Designing an antibody Fv against a DksA C4-type domain-containing protein

This site on a DksA C4-type domain-containing protein from Paenibacillaceae poses a problem of mixed chemistry. Lysines and an arginine share a group of strands with glutamates, a helix adds more acidic side chains, and aromatic and aliphatic residues lie alongside. A binder has to cover this patchwork while repaying each charged group for the water it displaces.

Target sequence: MMHKQEELLQRFPWAESKDGNGCGRGHLAPCWCGDGWYTLIYSMFEEIENLFKAENRPMDIEVYEIKEKYGEMRVSIGSSLREVYNIVDTYEQRSSEVCEECGEKGKIRDNNGWLSAHCDSCYQKHIG

Starting Fv: VH: QITLKESGPTLVKPTQTLTLTCTFSGFSRSRRVLLASWIRQPPGKALEWLASITRHDFKFYNPSLKSRLTVTKDTSKNQVVLTMTNMDPVDTATYYCARIDFGGKTYWGQGTLVTVSS VL: DIQMTQSPSSLSTSVGDRVTITCRASQDWGNELAWYQQKPGKAPKLLIYDATRLNSGVASRFSGSGSGTDFTFTISSLQPEDVATYFCQQEIPYHQTFGQGTKLEIK

Modelled complex:
Amino acid sequence: MMHKQEELLQRFPWAESKDGNGCGRGHLAPCWCGDGWYTLIYSMFEEIENLFKAENRPMDIEVYEIKEKYGEMRVSIGSSLREVYNIVDTYEQRSSEVCEECGEKGKIRDNNGWLSAHCDSCYQKHIG
Amino acid sequence: QITLKESGPTLVKPTQTLTLTCTFSGFSRSRRVLLASWIRQPPGKALEWLASITRHDFKFYNPSLKSRLTVTKDTSKNQVVLTMTNMDPVDTATYYCARIDFGGKTYWGQGTLVTVSS
Amino acid sequence: DIQMTQSPSSLSTSVGDRVTITCRASQDWGNELAWYQQKPGKAPKLLIYDATRLNSGVASRFSGSGSGTDFTFTISSLQPEDVATYFCQQEIPYHQTFGQGTKLEIK
């Protein structure tokens, strides 16, 4: 988890929290979610970066937090470009079909009263 | 512009079942709904959460009221329905529907006052 | 035991004064804490979300701070139109818990 967060910030330094409140208190990285969503977040950040390049704009954007909520990825972000929110919406919705642990195809499951996105294999381990 | 409107009876007799409907409008981005909730407020008192339903149809209830509550939704009509059985005068309150979108913003309906008396 | 302790329960102060209201969560459930203004006969109006984020269209005299279990709501300079009841709300998996409210009046 910490290693994946560091990799994201090395590739996308603009995603670092400006006030240290990203991914919980005192963290500079944006993520409180499982490593299985790393590829989703990477692709989302890449698409956002490409949008700013296409608009010939500096990365005037703030990533406040990325976390899991009700089995889905939730992205708290501030931007002057409205299209950023459409990109975020797309990836938030896709996350419900991606296992938060391993990144394989999954769905939202009730794990003893806790909602999370898991593939069949990872889900069996939790109810096990 | 996202709007929520509660509809249903405003007067209910003790022991009757209350059914309230929340209708969402202005949803060009209905995929952004994370959670829909029912909350009530007795006159002069604090807000009390009743029930919630996720966009994937998972349901959660206030434990003290769970035996009396049912929440369902009809996504084709953009509606969430609350049923509360065995109404009592202490259940007199303004009933609100609310929703939480991705990004953490909340939206509330105007509320409907339900009076329970004979 | 899921409780939000809000204080004070009522507050009477003067136009132009700084107002401070606190909420304490019984556990650290994260920073998904909201502050609402409610006037008689009206639905709650969202002022602050995620503990510190000002909702669009809300005056800059309103602010939120805190994290973990201790959260503070501030009005930097009280205006006559700010007379209302103020509530905190904590989202706790998968329930919602409200503070008891603070009735704010002008002397």

The structures are models, and each verdict on whether binding rises, falls or holds is computed rather than measured. Binder residues carry H: or L: for the heavy or light chain, and target residues have no prefix. Numbering runs sequentially along each chain and follows no antibody scheme.

1. The swap L:W29→V replaces a CDR-L1 tryptophan that has no lasting contact with the target. It is computed to be favorable, and the variant becomes the running best. Valine makes no lasting contact either. Elsewhere, L:P93 settles against Y70, while L:E32 and L:E91 stop packing against K69 and L:E91 loses its hydrogen bond to Y70. These contacts do not readily explain the gain, which may come from a change in how the loop sits.

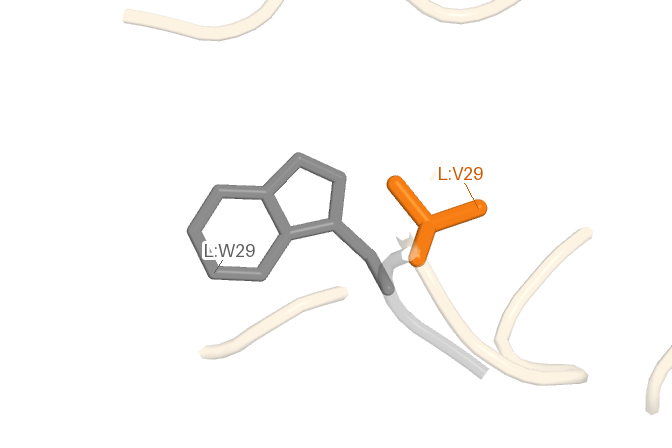
L:W29→V is shown with the old side chain gray and the new one orange; target residues, blue in close-ups, are too distant to be drawn here. The close-ups each come from a single predicted structure, whose polar contacts are dashed; the discussion ignores those that don't recur across predictions.

2. This step makes two CDR-H3 swaps, H:I100→L / H:F102→G. The isoleucine has no steady partner, and the phenylalanine lies against E72 and E92. The variant is predicted to bind more tightly, and both swaps are kept. Leucine grazes K69 and Y70, and glycine only brushes R74, V75 and E92. Meanwhile H:R31 gains salt bridges to D89 and E92, and L:N31 gains a hydrogen bond to K67. Removing a nonpolar ring from beside two carboxylates may make room for charge pairing, though neither swap is tested alone.

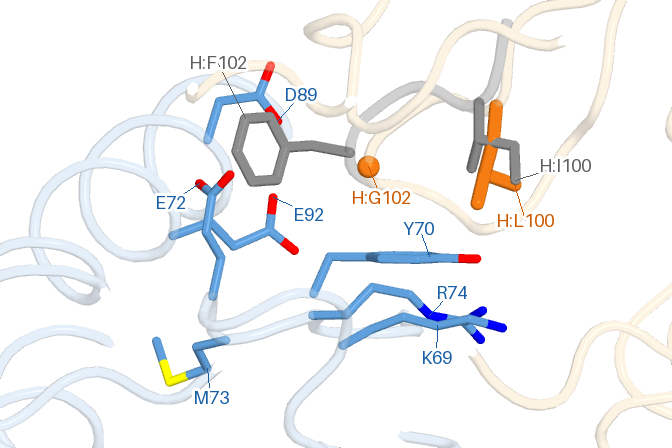
H:I100→L / H:F102→G is shown with target residues including K69, Y70, E72, R74, D89 and E92.

3. L:N31→D puts a charge on a CDR-L1 residue that hydrogen-bonds to E65 and K67. The result is a predicted loss, so asparagine stays. Aspartate forms a salt bridge with K67 but also sits near the negative E65. A neutral amide, able to both donate and accept hydrogen bonds, probably suits these oppositely charged neighbors better.

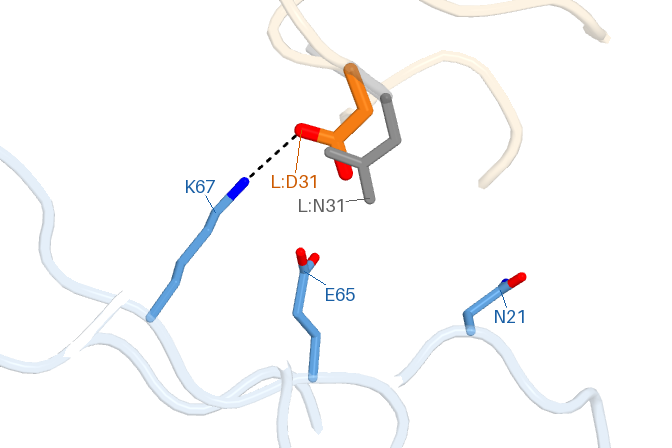
L:N31→D appears beside target residues N21, E65 and K67.

4. L:R53→S shortens a CDR-L2 arginine that rests on Y64. The swap is predicted to be harmful and is set aside. Serine finds no steady partner, and both H:T54 and L:P93 lose their packing against Y70. Arginine's long chain and flat guanidinium group likely offer the Y64 ring a surface that serine cannot supply.

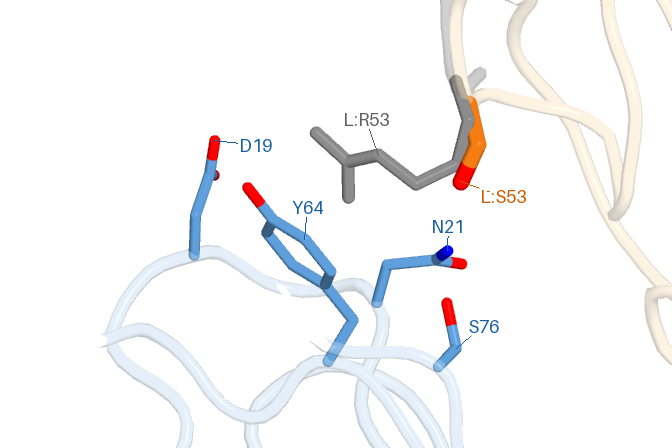
L:R53→S is drawn with target residues D19, N21, Y64 and S76.

5. H:R32→Y / H:G104→Q alters CDR-H1 and CDR-H3. The arginine forms salt bridges with E72 and E92 and leans on Q93, while the glycine skims R74. The pair is predicted to be harmless but brings no clear gain, so the running best stands. The pose shifts: tyrosine has no steady contact, and H:R31 loses its salt bridges. In exchange, glutamine meets Y85, CDR-H2 gains contacts with Q93, S96 and D110, and H:R29 moves away from the like-charged R82. These changes may roughly cancel.

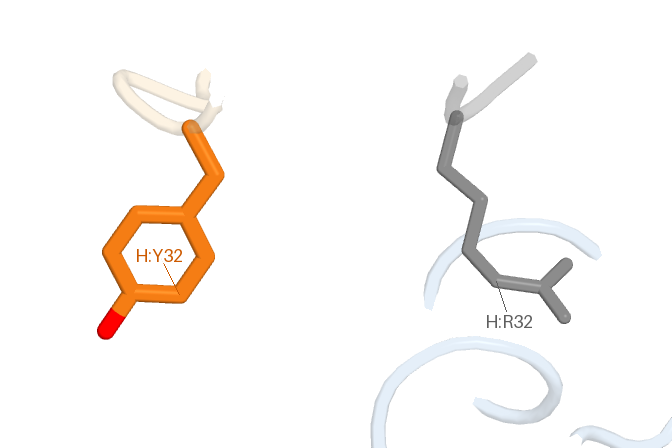
H:R32→Y is shown with the old binder laid onto the new pose and no target residue near enough to draw.

6. H:F60→Y adds a hydroxyl to a CDR-H2 ring nestled against Y70 and L115. This is computed to be unfavorable, and phenylalanine remains. Tyrosine keeps only a glancing contact with L115, and H:L100 packs against Y70 as H:T54 ceases to. The hydroxyl may be too bulky or too polar for the ring to keep its seat.

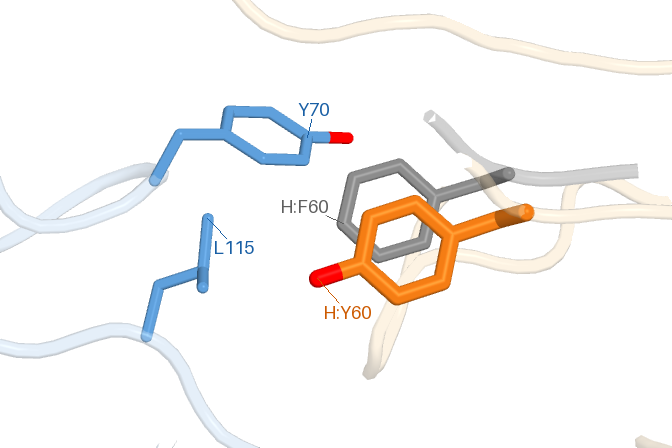
H:F60→Y is shown with target residues Y70 and L115.

7. L:E32→Y replaces the CDR-L1 glutamate that forms salt bridges with K67 and K69. The variant is predicted to bind much more weakly and is dropped. Tyrosine lies against both lysines but cannot balance their charge, which is the likely cost. The bridge from H:R31 to D89 and the packing of H:T54 against Y70 also disappear.

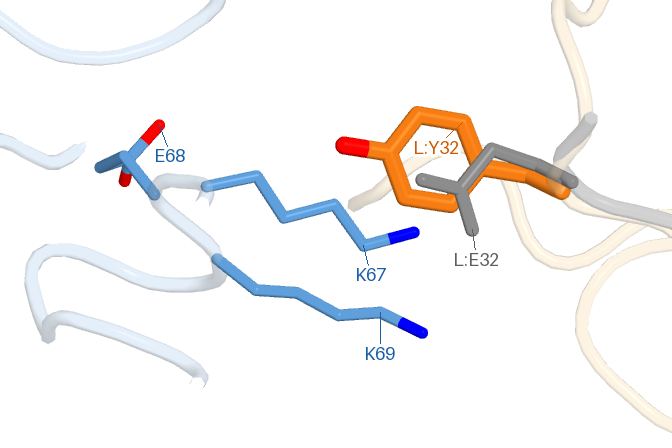
L:E32→Y appears with target residues K67, E68 and K69.

8. H:G102→H / L:N31→R enlarges two residues: a glycine lightly touching R74, V75 and E92, and the asparagine bonded to E65 and K67. A large predicted loss follows, and neither swap is kept. Histidine hydrogen-bonds to E72 and rests on E92, whereas arginine gives up both of asparagine's bonds and merely grazes N21. Those lost bonds, renewed bulk at H:102, or both could be responsible.

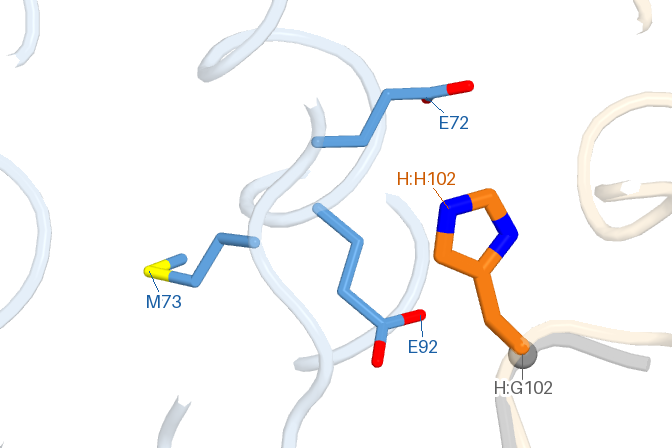
H:G102→H is drawn with target residues E72, M73 and E92.

9. H:R55→G / L:Y94→S trims CDR-H2 and CDR-L3. The arginine pairs with E72, and the tyrosine fits against Y70, W114 and L115 while hydrogen-bonding to the L115 backbone. The combination is computed to be unfavorable and goes no further. Glycine has no steady contact, and serine rests only on G113. New packing by H:F58, H:F60 and H:L100 apparently cannot make up for losing a salt bridge and an aromatic anchor together.

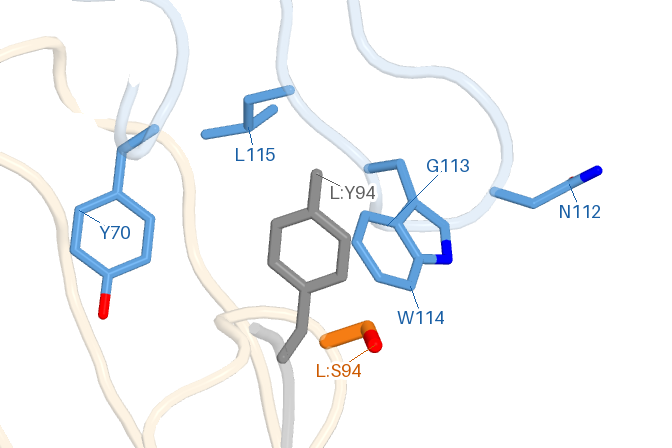
L:Y94→S is shown among target residues Y70, N112, G113, W114 and L115.

10. L:E32→L exchanges the acidic partner of K67 and K69 for a nonpolar side chain of similar size. It is predicted to be very harmful, leaving the running best unchanged. The Fv takes a different pose, with leucine against S80 and R82. Read with step 7, this suggests that the lysines need a countercharge here and that packing is no substitute.

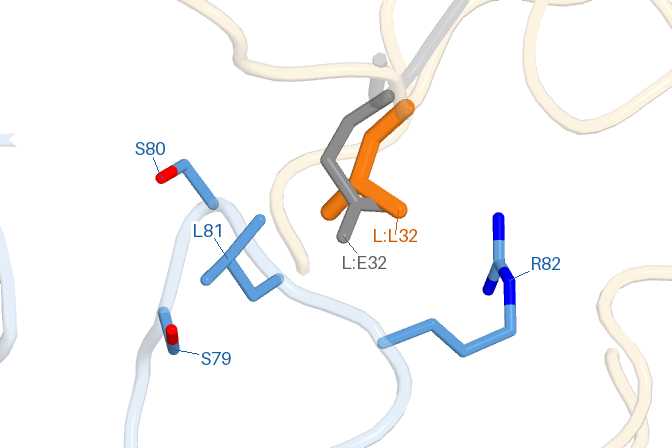
L:E32→L is shown with target residues S79, S80, L81 and R82, the old binder laid onto the new pose.

11. H:G104→E / L:T52→H changes the glycine that skims R74 and a CDR-L2 threonine with no steady contact. Binding is predicted to be weaker, so both swaps are discarded. In a shifted pose, glutamate lies against Y85 and histidine brushes D19 and N21. H:K105 gains salt bridges to D89 and E92, but H:R31 loses its bridge to E92, and packing is lost at Y70 and E72. The rearrangement seems to cost more than it returns, with neither swap isolated as the cause.

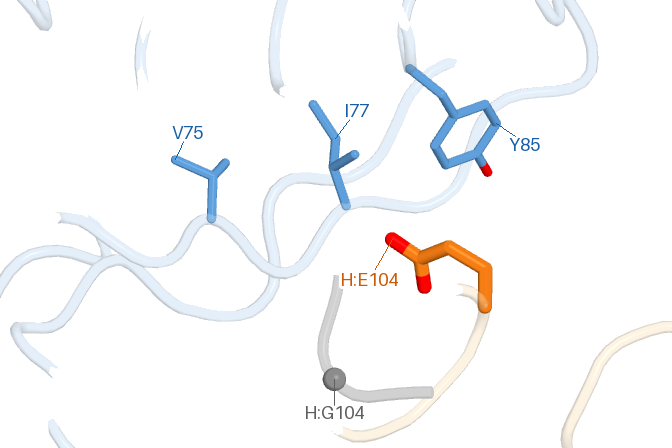
H:G104→E is shown with target residues V75, I77 and Y85, the old binder overlaid on the new pose.

12. H:R31→N / L:Y94→S replaces the CDR-H1 arginine bridging D89 and E92, along with the tyrosine seated against Y70, W114 and L115. The predicted loss is large, and the running best holds. The pose shifts, leaving asparagine in faint contact with D89 and serine with G113. The penalty exceeds that of step 9, which shares the serine swap, hinting that H:R31 matters more than H:R55.

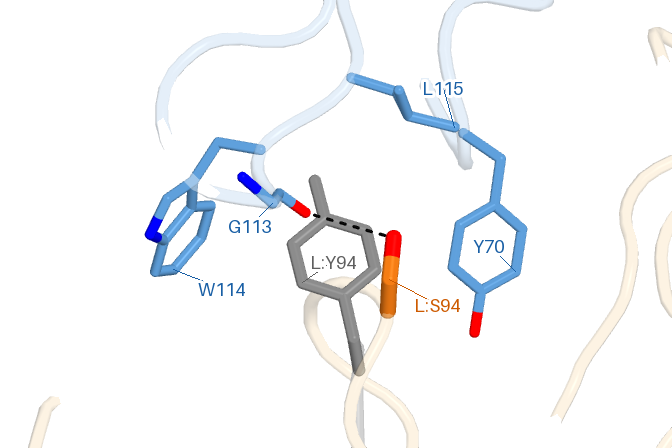
L:Y94→S appears with target residues Y70, G113, W114 and L115.

13. H:T54→S / L:N31→S shrinks a CDR-H2 threonine lying against Y70 and the asparagine bonded to E65 and K67. The pair is computed to be strongly unfavorable and is not retained. H:S54 just reaches L115, L:S31 has no steady partner, and H:R31 loses its bridge to E92. Even conservative swaps can remove a useful methyl group or shorten a hydrogen-bonding reach, and either effect may be at work here.

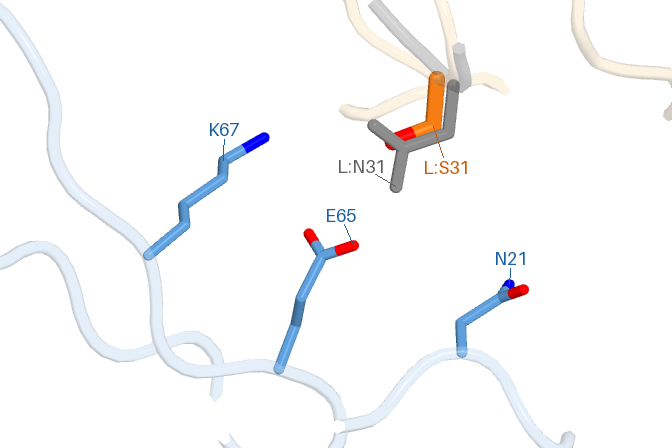
L:N31→S is drawn beside target residues N21, E65 and K67.

14. L:D50→Q / L:Y94→V changes a CDR-L2 aspartate that bridges K67 and R74 while sitting near E65, plus the tyrosine against Y70, W114 and L115. The variant is predicted to bind more weakly and is set aside. Glutamine trades the salt bridges for a hydrogen bond to S76, and valine retains only Y70. Any relief from repulsion at E65 is probably outweighed by the lost charge pairs, packing and backbone hydrogen bond.

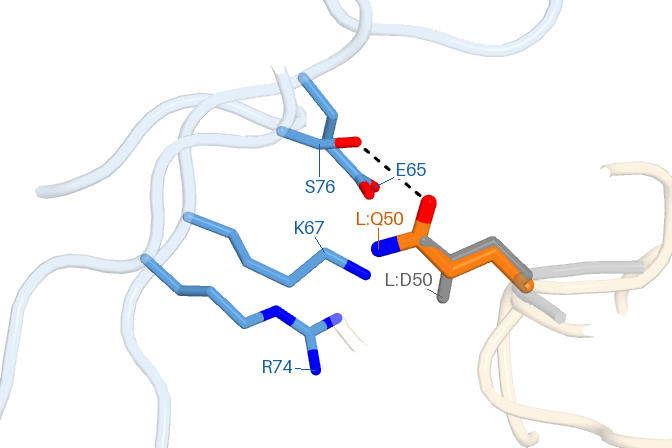
L:D50→Q is shown with target residues E65, K67, R74 and S76.

15. L:E32→D / L:E91→Y shortens the acid paired with K67 and K69 and replaces a CDR-L3 glutamate that only grazes K69 and Y70. The pair is predicted to be helpful and joins the running best. Aspartate keeps both salt bridges, and tyrosine lightly touches Y70. H:L34 moves its packing from E72 to R74, and H:F58 adds D110. Keeping the charge likely explains why L:32 tolerates this swap, but the gain cannot be assigned to either change alone.

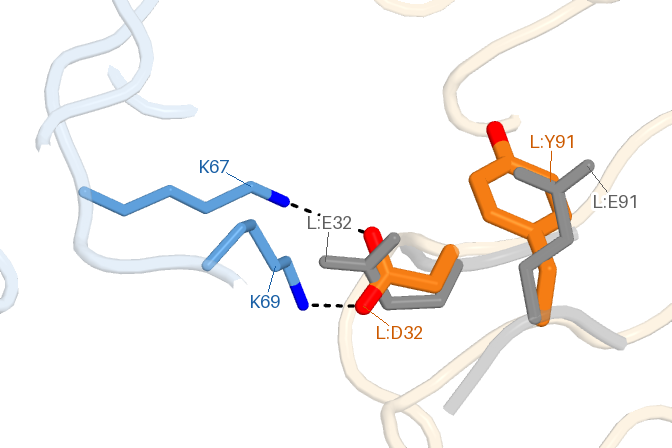
L:E32→D / L:E91→Y appears with target residues K67 and K69.

The best design overall comes from step 15 and carries H:I100→L / H:F102→G / L:W29→V / L:E32→D / L:E91→Y. It is predicted to bind much more tightly than the start, and its interface is modelled with confidence.

Final Fv: VH: QITLKESGPTLVKPTQTLTLTCTFSGFSRSRRVLLASWIRQPPGKALEWLASITRHDFKFYNPSLKSRLTVTKDTSKNQVVLTMTNMDPVDTATYYCARLDGGGKTYWGQGTLVTVSS VL: DIQMTQSPSSLSTSVGDRVTITCRASQDVGNDLAWYQQKPGKAPKLLIYDATRLNSGVASRFSGSGSGTDFTFTISSLQPEDVATYFCQQYIPYHQTFGQGTKLEIK

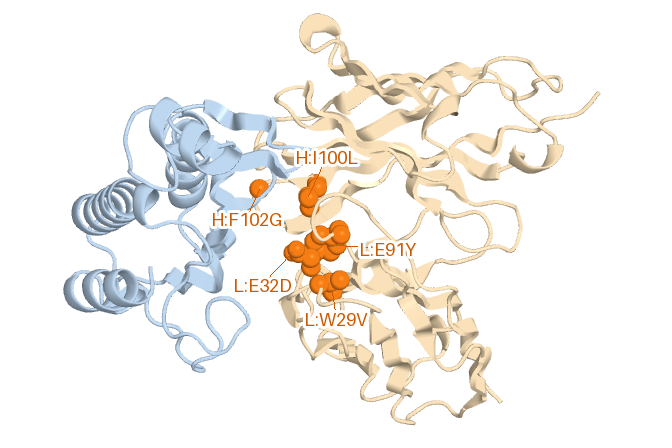
The whole final complex shows the target in pale blue, the binder in pale orange, and side chains that differ from the start as orange spheres.

The predictions favor a binder that matches this target's charges locally. The clearest preference is for an acid at L:32 facing K67 and K69. Beside it, L:31 favors a neutral amide that spans E65 and K67. L:D50 pairs with R74, while H:R31, H:R32 and H:R55 serve the acidic group of E72, D89 and E92. Evidence for those four positions comes only from paired swaps, and H:R32 is replaced in one pair without a predicted cost.

Around Y70, W114 and L115, the models favor tyrosine at L:94 and phenylalanine at H:60, with H:T54 and H:F58 adding packing. Y64 is better served by arginine than by serine at L:53. The favored designs also have less bulk at L:29 and H:102. The changes to avoid are removing the charge at L:32, charging or shortening L:31, adding a hydroxyl at H:60, and trimming the side chains that rest on the target's aromatic rings.